Substitutions in a nanobody designed against the CI-like repressor

Target, CI-like repressor: MDIDRIIARIRELMDRRGMQITTLADRAGIARPAMSRLLGGKVKNPTLDTLDNIAKALEVPTRELFPPEDSEIKGYIEMDEKVIVVKSRADLERIIEGQKE

Starting nanobody, numbered sequentially like the target: QVKLQESGGGLVQPGGSLRLSCASSVPISTLLFMGWYRQAPGKQRELVAGIYDTGRIYYADSVKGRFTISRDDAKNTVFLQMNSLTTEDTAVYYCNALLLSGGRITFYWGQGTQVTVSS

Predicted structure:
Amino acid sequence: MDIDRIIARIRELMDRRGMQITTLADRAGIARPAMSRLLGGKVKNPTLDTLDNIAKALEVPTRELFPPEDSEIKGYIEMDEKVIVVKSRADLERIIEGQKE
Amino acid sequence: QVKLQESGGGLVQPGGSLRLSCASSVPISTLLFMGWYRQAPGKQRELVAGIYDTGRIYYADSVKGRFTISRDDAKNTVFLQMNSLTTEDTAVYYCNALLLSGGRITFYWGQGTQVTVSS
């Protein structure tokens, strides 16, 4: 996951809407210090739920948070009573080919 | 819904070859992954070979150099060429496909085709 490019995209969308970081945090249901850490690059692997909430607050589809030239895979797999979040193409490949580590 | 139809299984002598085919009801260009699993009696189903939407190919160590996976987008079909077969390759072979839709990755399976390697 290229978190820096995602953060840049979030900031671009905020700028287009004139939205402050505190307003984004409030609308996304994320604590203001946590949002500040995320947008400051302190969070390496935000959850898909977190990104979904940010996208909803920005009134865009979640895919708009990701750079178009990246062919990353984001999604989930339901297995029995478990949900496995797929955060990247590497995650998908690891799940399909079996976990080695 | 993705429907998968296998063909090409059968009985073959050790050292022989078979070619499995798996036809998809949807364009295979829309799938994240297509592959072949196999299950021998009393064993867990295992991934044998697969091809991702990026073109990346995976082979299990037990089949490398003997099996070749390929795809034909115009026919919506994935093939598994199996050479130098041994009795340990005897199993039901299942075609598998993965679809990403609405954030959900779903596994689809064919009904399986029997491959038997025997004298």

All structures and changes in binding described here were predicted by computation, not observed in experiments.

The first mutant combined L32→Y and F33→W in CDR1 with G103→N in CDR3, and its predicted affinity was lower. L32 and F33 had rested against target I73 and I96, while the backbone of G103 hydrogen-bonded to that of target Y76. The larger residues may have crowded these sites, but the mutant could not be placed reliably, and the starting design remained the incumbent.

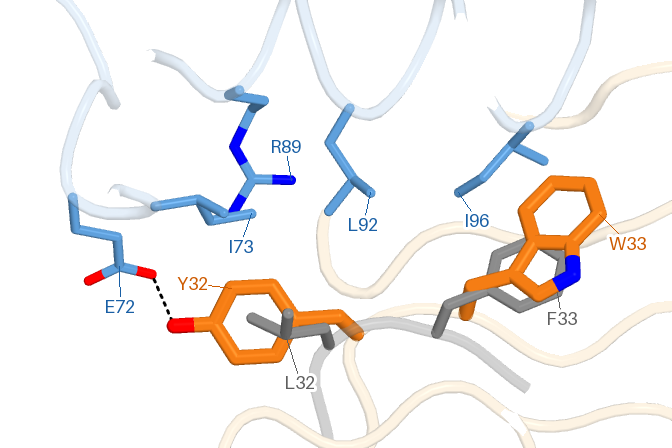
L32→Y and F33→W near target I73, L92 and I96, with old side chains in gray, new ones in orange and target residues in blue. These views use one predicted model apiece and draw its polar contacts as dashes; the discussion ignores those that don't recur across predictions.

Pairing L32→I with R56→S in CDR2 left predicted affinity about the same. Residue 32 exchanged one hydrophobic partner, target I73, for another, L92. Serine gave up the salt bridges from R56 to target E93 and E97, so these were either dispensable or compensated for. Neither substitution was kept.

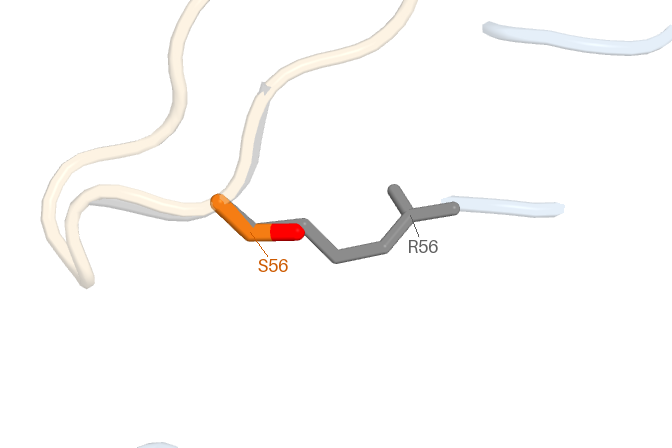
R56→S, with the old binder laid onto the new pose and no target residue close enough to draw.

L32→Y with R104→F in CDR3 was computed to be unfavorable. R104 had lain against target Y76 and formed a salt bridge with E78, which phenylalanine cannot do. With no dependable pose, this loss could not be separated from the effect of tyrosine near target I73.

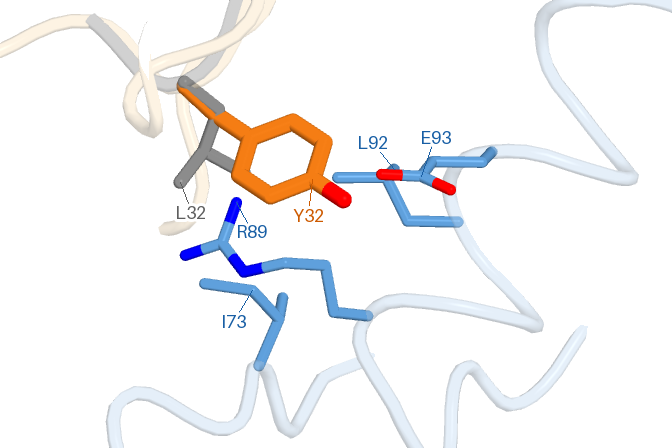
L32→Y near target I73, R89 and L92, with the mutant laid onto the earlier pose.

A mutant carrying D53→W in CDR2, R104→Y and I105→W in CDR3 was less likely to bind, by the model. It removed the charges that had paired with target R89 and E78, and put a bulky ring where isoleucine had fitted against target I77 and V86. Its binding mode was unresolved.

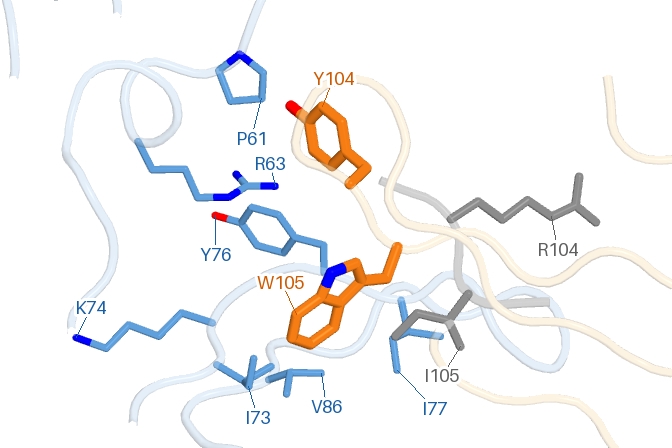
I105→W and R104→Y near target Y76, I77 and V86.

L100→F and R104→N, both in CDR3, were predicted to improve binding greatly. L100 had only grazed target residues 73 to 75, whereas F100 settled against target P68, E72 and I73 and made a backbone hydrogen bond to R9. N104 had no lasting contact. The pose shifted, breaking the backbone bonds from G103 and I105 to target Y76 but bringing binder V26 against target E12 and D15, and P27 against A8. The ring's fit and the broader footprint plausibly explained the gain, although neither substitution was tested alone. This mutant became the incumbent.

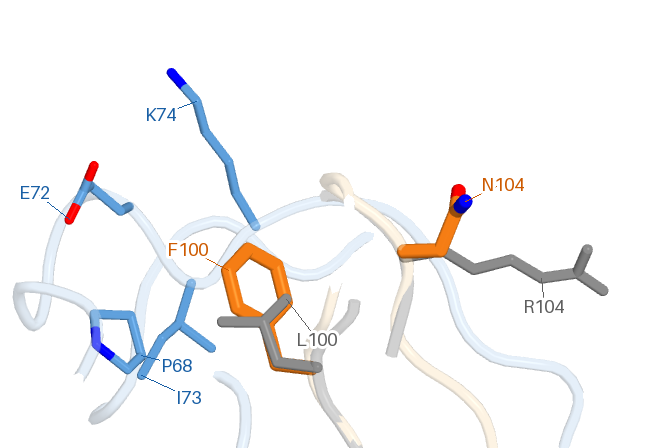
L100→F and R104→N near target P68, E72 and I73, with the old binder laid onto the new pose.

Predicted affinity was much lower when L32→Y was combined with L99→H in CDR3. The leucines had contacted target I73 and E12, and their more polar rings may have fitted poorly, though the modelled complex was too uncertain to tell. Every mutant containing Y32 fared worse, always alongside other changes.

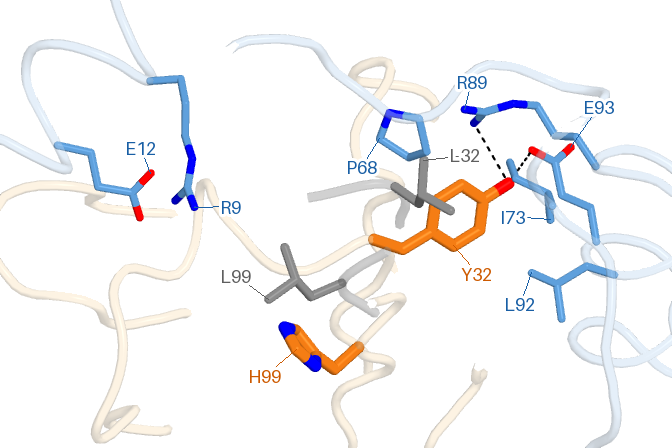
L32→Y and L99→H near target I73, R9 and E12.

D53→K, with L98→V and F100→H in CDR3, was expected to hurt badly. In the incumbent, D53 formed salt bridges with target R5 and R89, which would probably repel lysine. Valine shortened a side chain that had reached target L92 and I96, and histidine offered less hydrophobic surface to P68 and I73. No credible pose emerged.

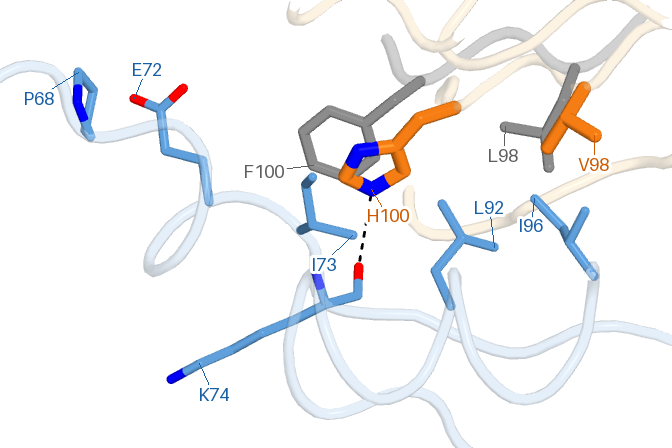
F100→H and L98→V near target P68, I73, L92 and I96.

F33→L together with Y52→W in CDR2 was computed to be roughly neutral and was not adopted. Leucine nearly lost touch with target I96, but tryptophan reached both L92 and I96 while preserving the hydrogen bond to E97. Binder F107 also gained contact with I96, so better coverage by neighbors may have offset the smaller residue.

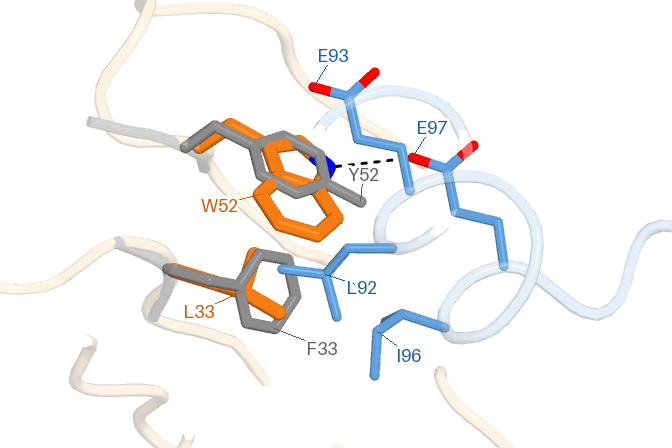
Y52→W and F33→L near target L92, E93, I96 and E97.

The model made binding far less likely for Y52→N and Y58→R in CDR2 combined with G103→D. Both tyrosines had leaned on target E97, and G103 had merely brushed target E64 and K74. Losing the rings may have outweighed any attraction between arginine and glutamate, but no trustworthy structure was obtained.

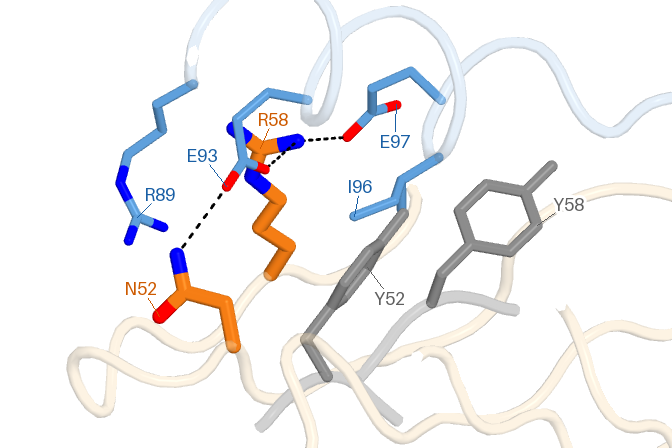
Y52→N and Y58→R near target E93, I96 and E97.

Y58→M with F100→Y was predicted to impair binding. Methionine still touched target E97, and tyrosine retained the contacts with target P68, E72 and I73. Residue 100 traded its backbone bond to target R9 for a hydrogen bond to the E72 backbone, while binder S101 bonded to R9 instead. These modest differences did not clearly explain the decline.

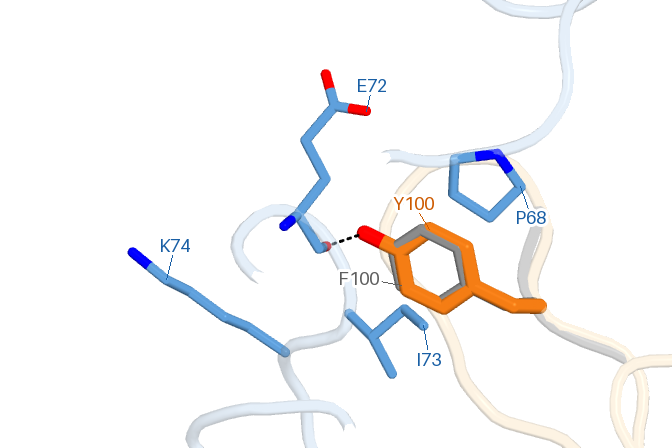
F100→Y near target P68, E72 and I73.

The combination of D53→P, L99→G and, in CDR3, F107→L was computed to be strongly unfavorable. Proline removed the charge facing target R5 and R89, glycine removed the side chain lying on E12, and leucine replaced a ring against I77 and M79. Proline and glycine may also have disturbed their loops; the pose was undetermined.

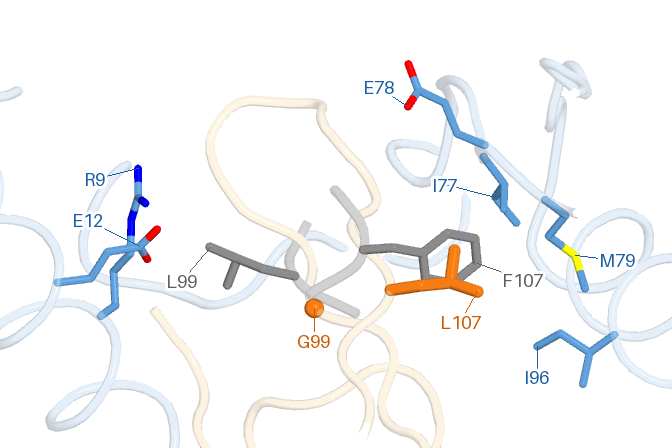
F107→L and L99→G near target I77, M79 and E12.

For L32→F, Y52→N and I105→V, predicted affinity was far lower. The original residues had met target I73, E93 and E97, and K74, I77 and V86, respectively. An oversized residue 32 or lost surface at 52 and 105 could have been responsible, but the mutant had no well-defined placement.

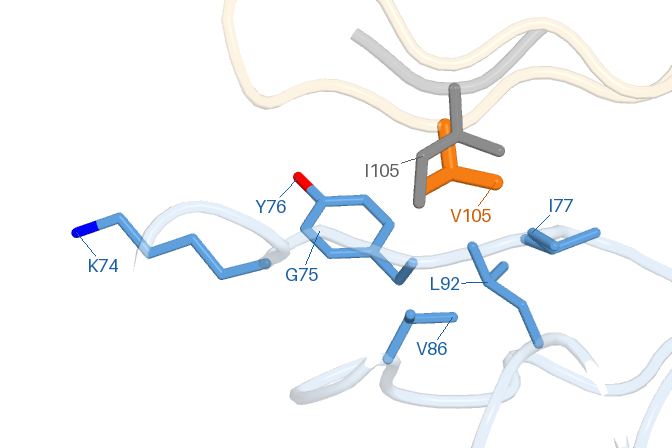
I105→V near target K74, I77 and V86.

Y52→F with G103→V was predicted to impair binding severely. Phenylalanine lacks the hydroxyl with which tyrosine can hydrogen-bond to target E97, and branched valine may have strained the CDR3 loop near target E64 and K74. The unreliable pose left both explanations open.

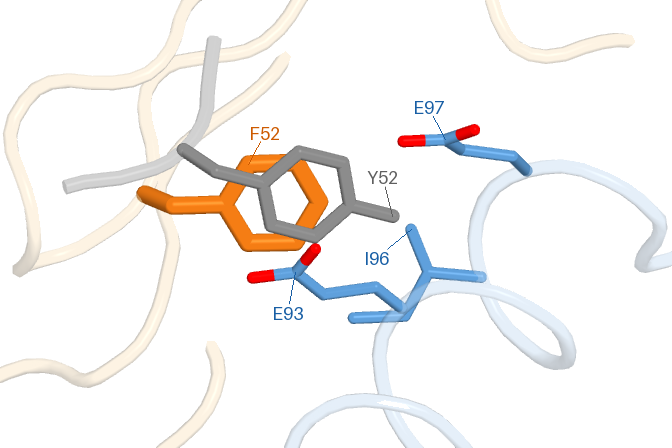
Y52→F near target E93, I96 and E97.

S29→T and T30→V in CDR1, together with F107→L, gave higher predicted affinity. S29 had scarcely reached the target, whereas T29 made a backbone hydrogen bond to target R5. V30 lost threonine's hydrogen bond to target R9 but nestled against A8, R9 and E12, and binder S101 bonded to R9. L107 kept the contacts with target I77 and M79. Binder D53 lost its salt bridge to target R5, and T54 its contact with R89. A snugger fit of CDR1 on this helix may have outweighed those losses, and all three substitutions entered the incumbent.

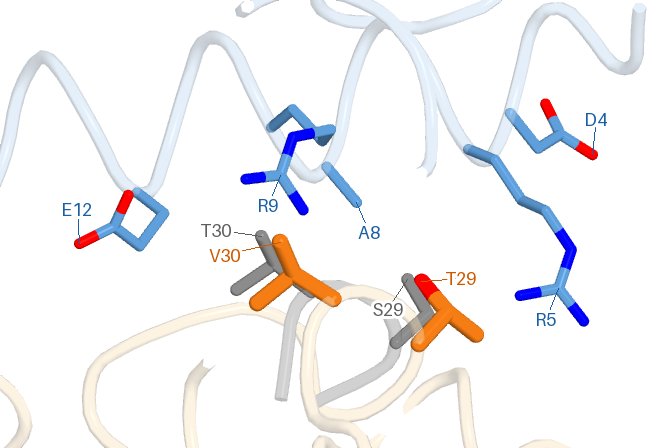
T30→V and S29→T near target R5, A8, R9 and E12.

Within CDR1, V26→D, P27→W and V30→N were expected to hurt considerably. Aspartate lost valine's contacts with target E12 and D15, perhaps through charge repulsion. Tryptophan lay against target D15 and R16 rather than A8 and R11, and asparagine hydrogen-bonded to R9 but left A8 and E12. The pose shifted, and binder F100 and S101 lost their bonds to target R9, suggesting that CDR1 helped to position CDR3.

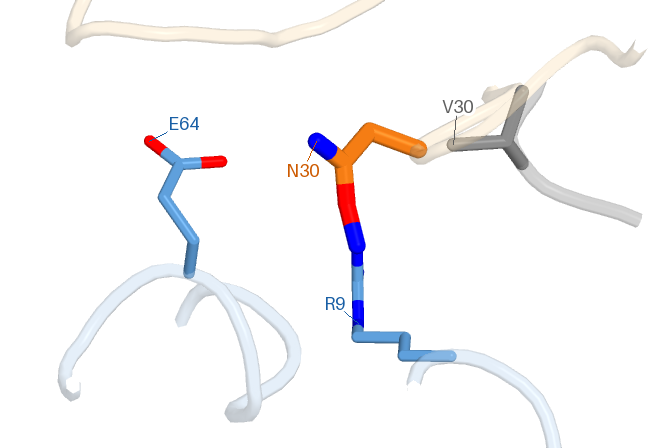
V30→N near target R9 and E64, with the old binder laid onto the new pose.

With V26→R and D53→E, the nanobody was much less likely to bind, by the model. R26 formed a salt bridge with target D15, and E53 bridged to R5 as well as R89. However, residue 26 left target E12, and binder P27, S101 and I105 lost contacts with target R11, R9 and I77, respectively. The added charge pairs apparently did not repay the poorer fit.

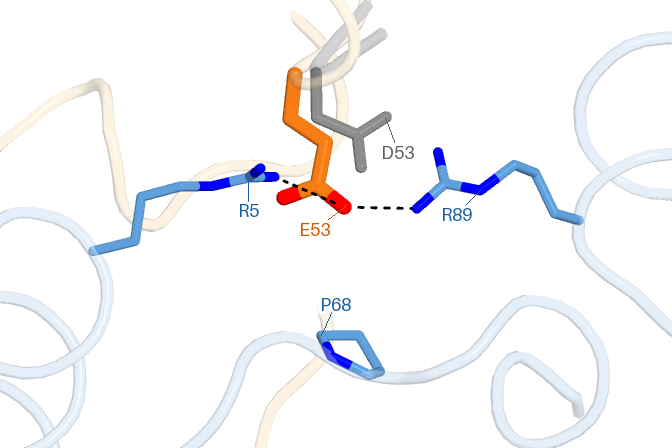
D53→E near target R5, P68 and R89.

The best design carried S29→T, T30→V, L100→F, R104→N and F107→L. Its predicted affinity was far higher than that of the starting nanobody, with moderate confidence in the modelled interface.

Final nanobody: QVKLQESGGGLVQPGGSLRLSCASSVPITVLLFMGWYRQAPGKQRELVAGIYDTGRIYYADSVKGRFTISRDDAKNTVFLQMNSLTTEDTAVYYCNALLFSGGNITLYWGQGTQVTVSS

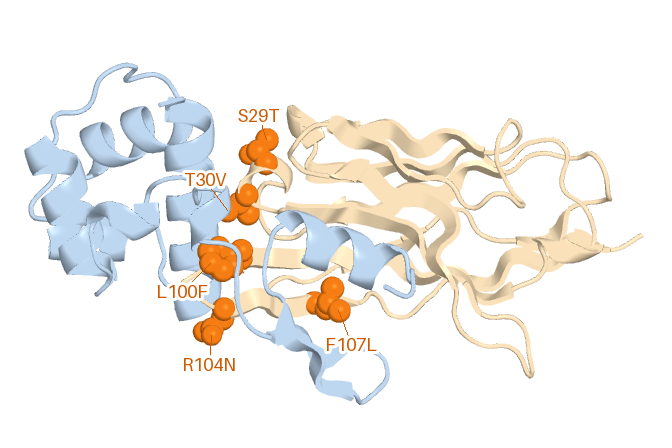
The final complex, with the target in pale blue, the binder in pale orange and the side chains that differ from the start as orange spheres.

Overall, the predictions favored broad, close coverage of the target over additional salt bridges. The target helix from R5 to R16 suited compact binder residues, V26, P27, T29 and V30, together with L99 and hydrogen bonds from F100 and S101 to R9. The target patch at P68, E72 and I73 suited phenylalanine at binder position 100. Hydrophobic side chains at 33 and 98 covered target I96, and those at 105 and 107 covered I77. Position 52 appeared to need an aromatic hydrogen-bond donor for target E97, and position 53 an aspartate facing R89, whereas arginine was not essential at 56 or 104. Because substitutions were always combined, individual effects remained inferences, but the predictions argued against rings at 32, charges at 26, and replacing L99 or G103.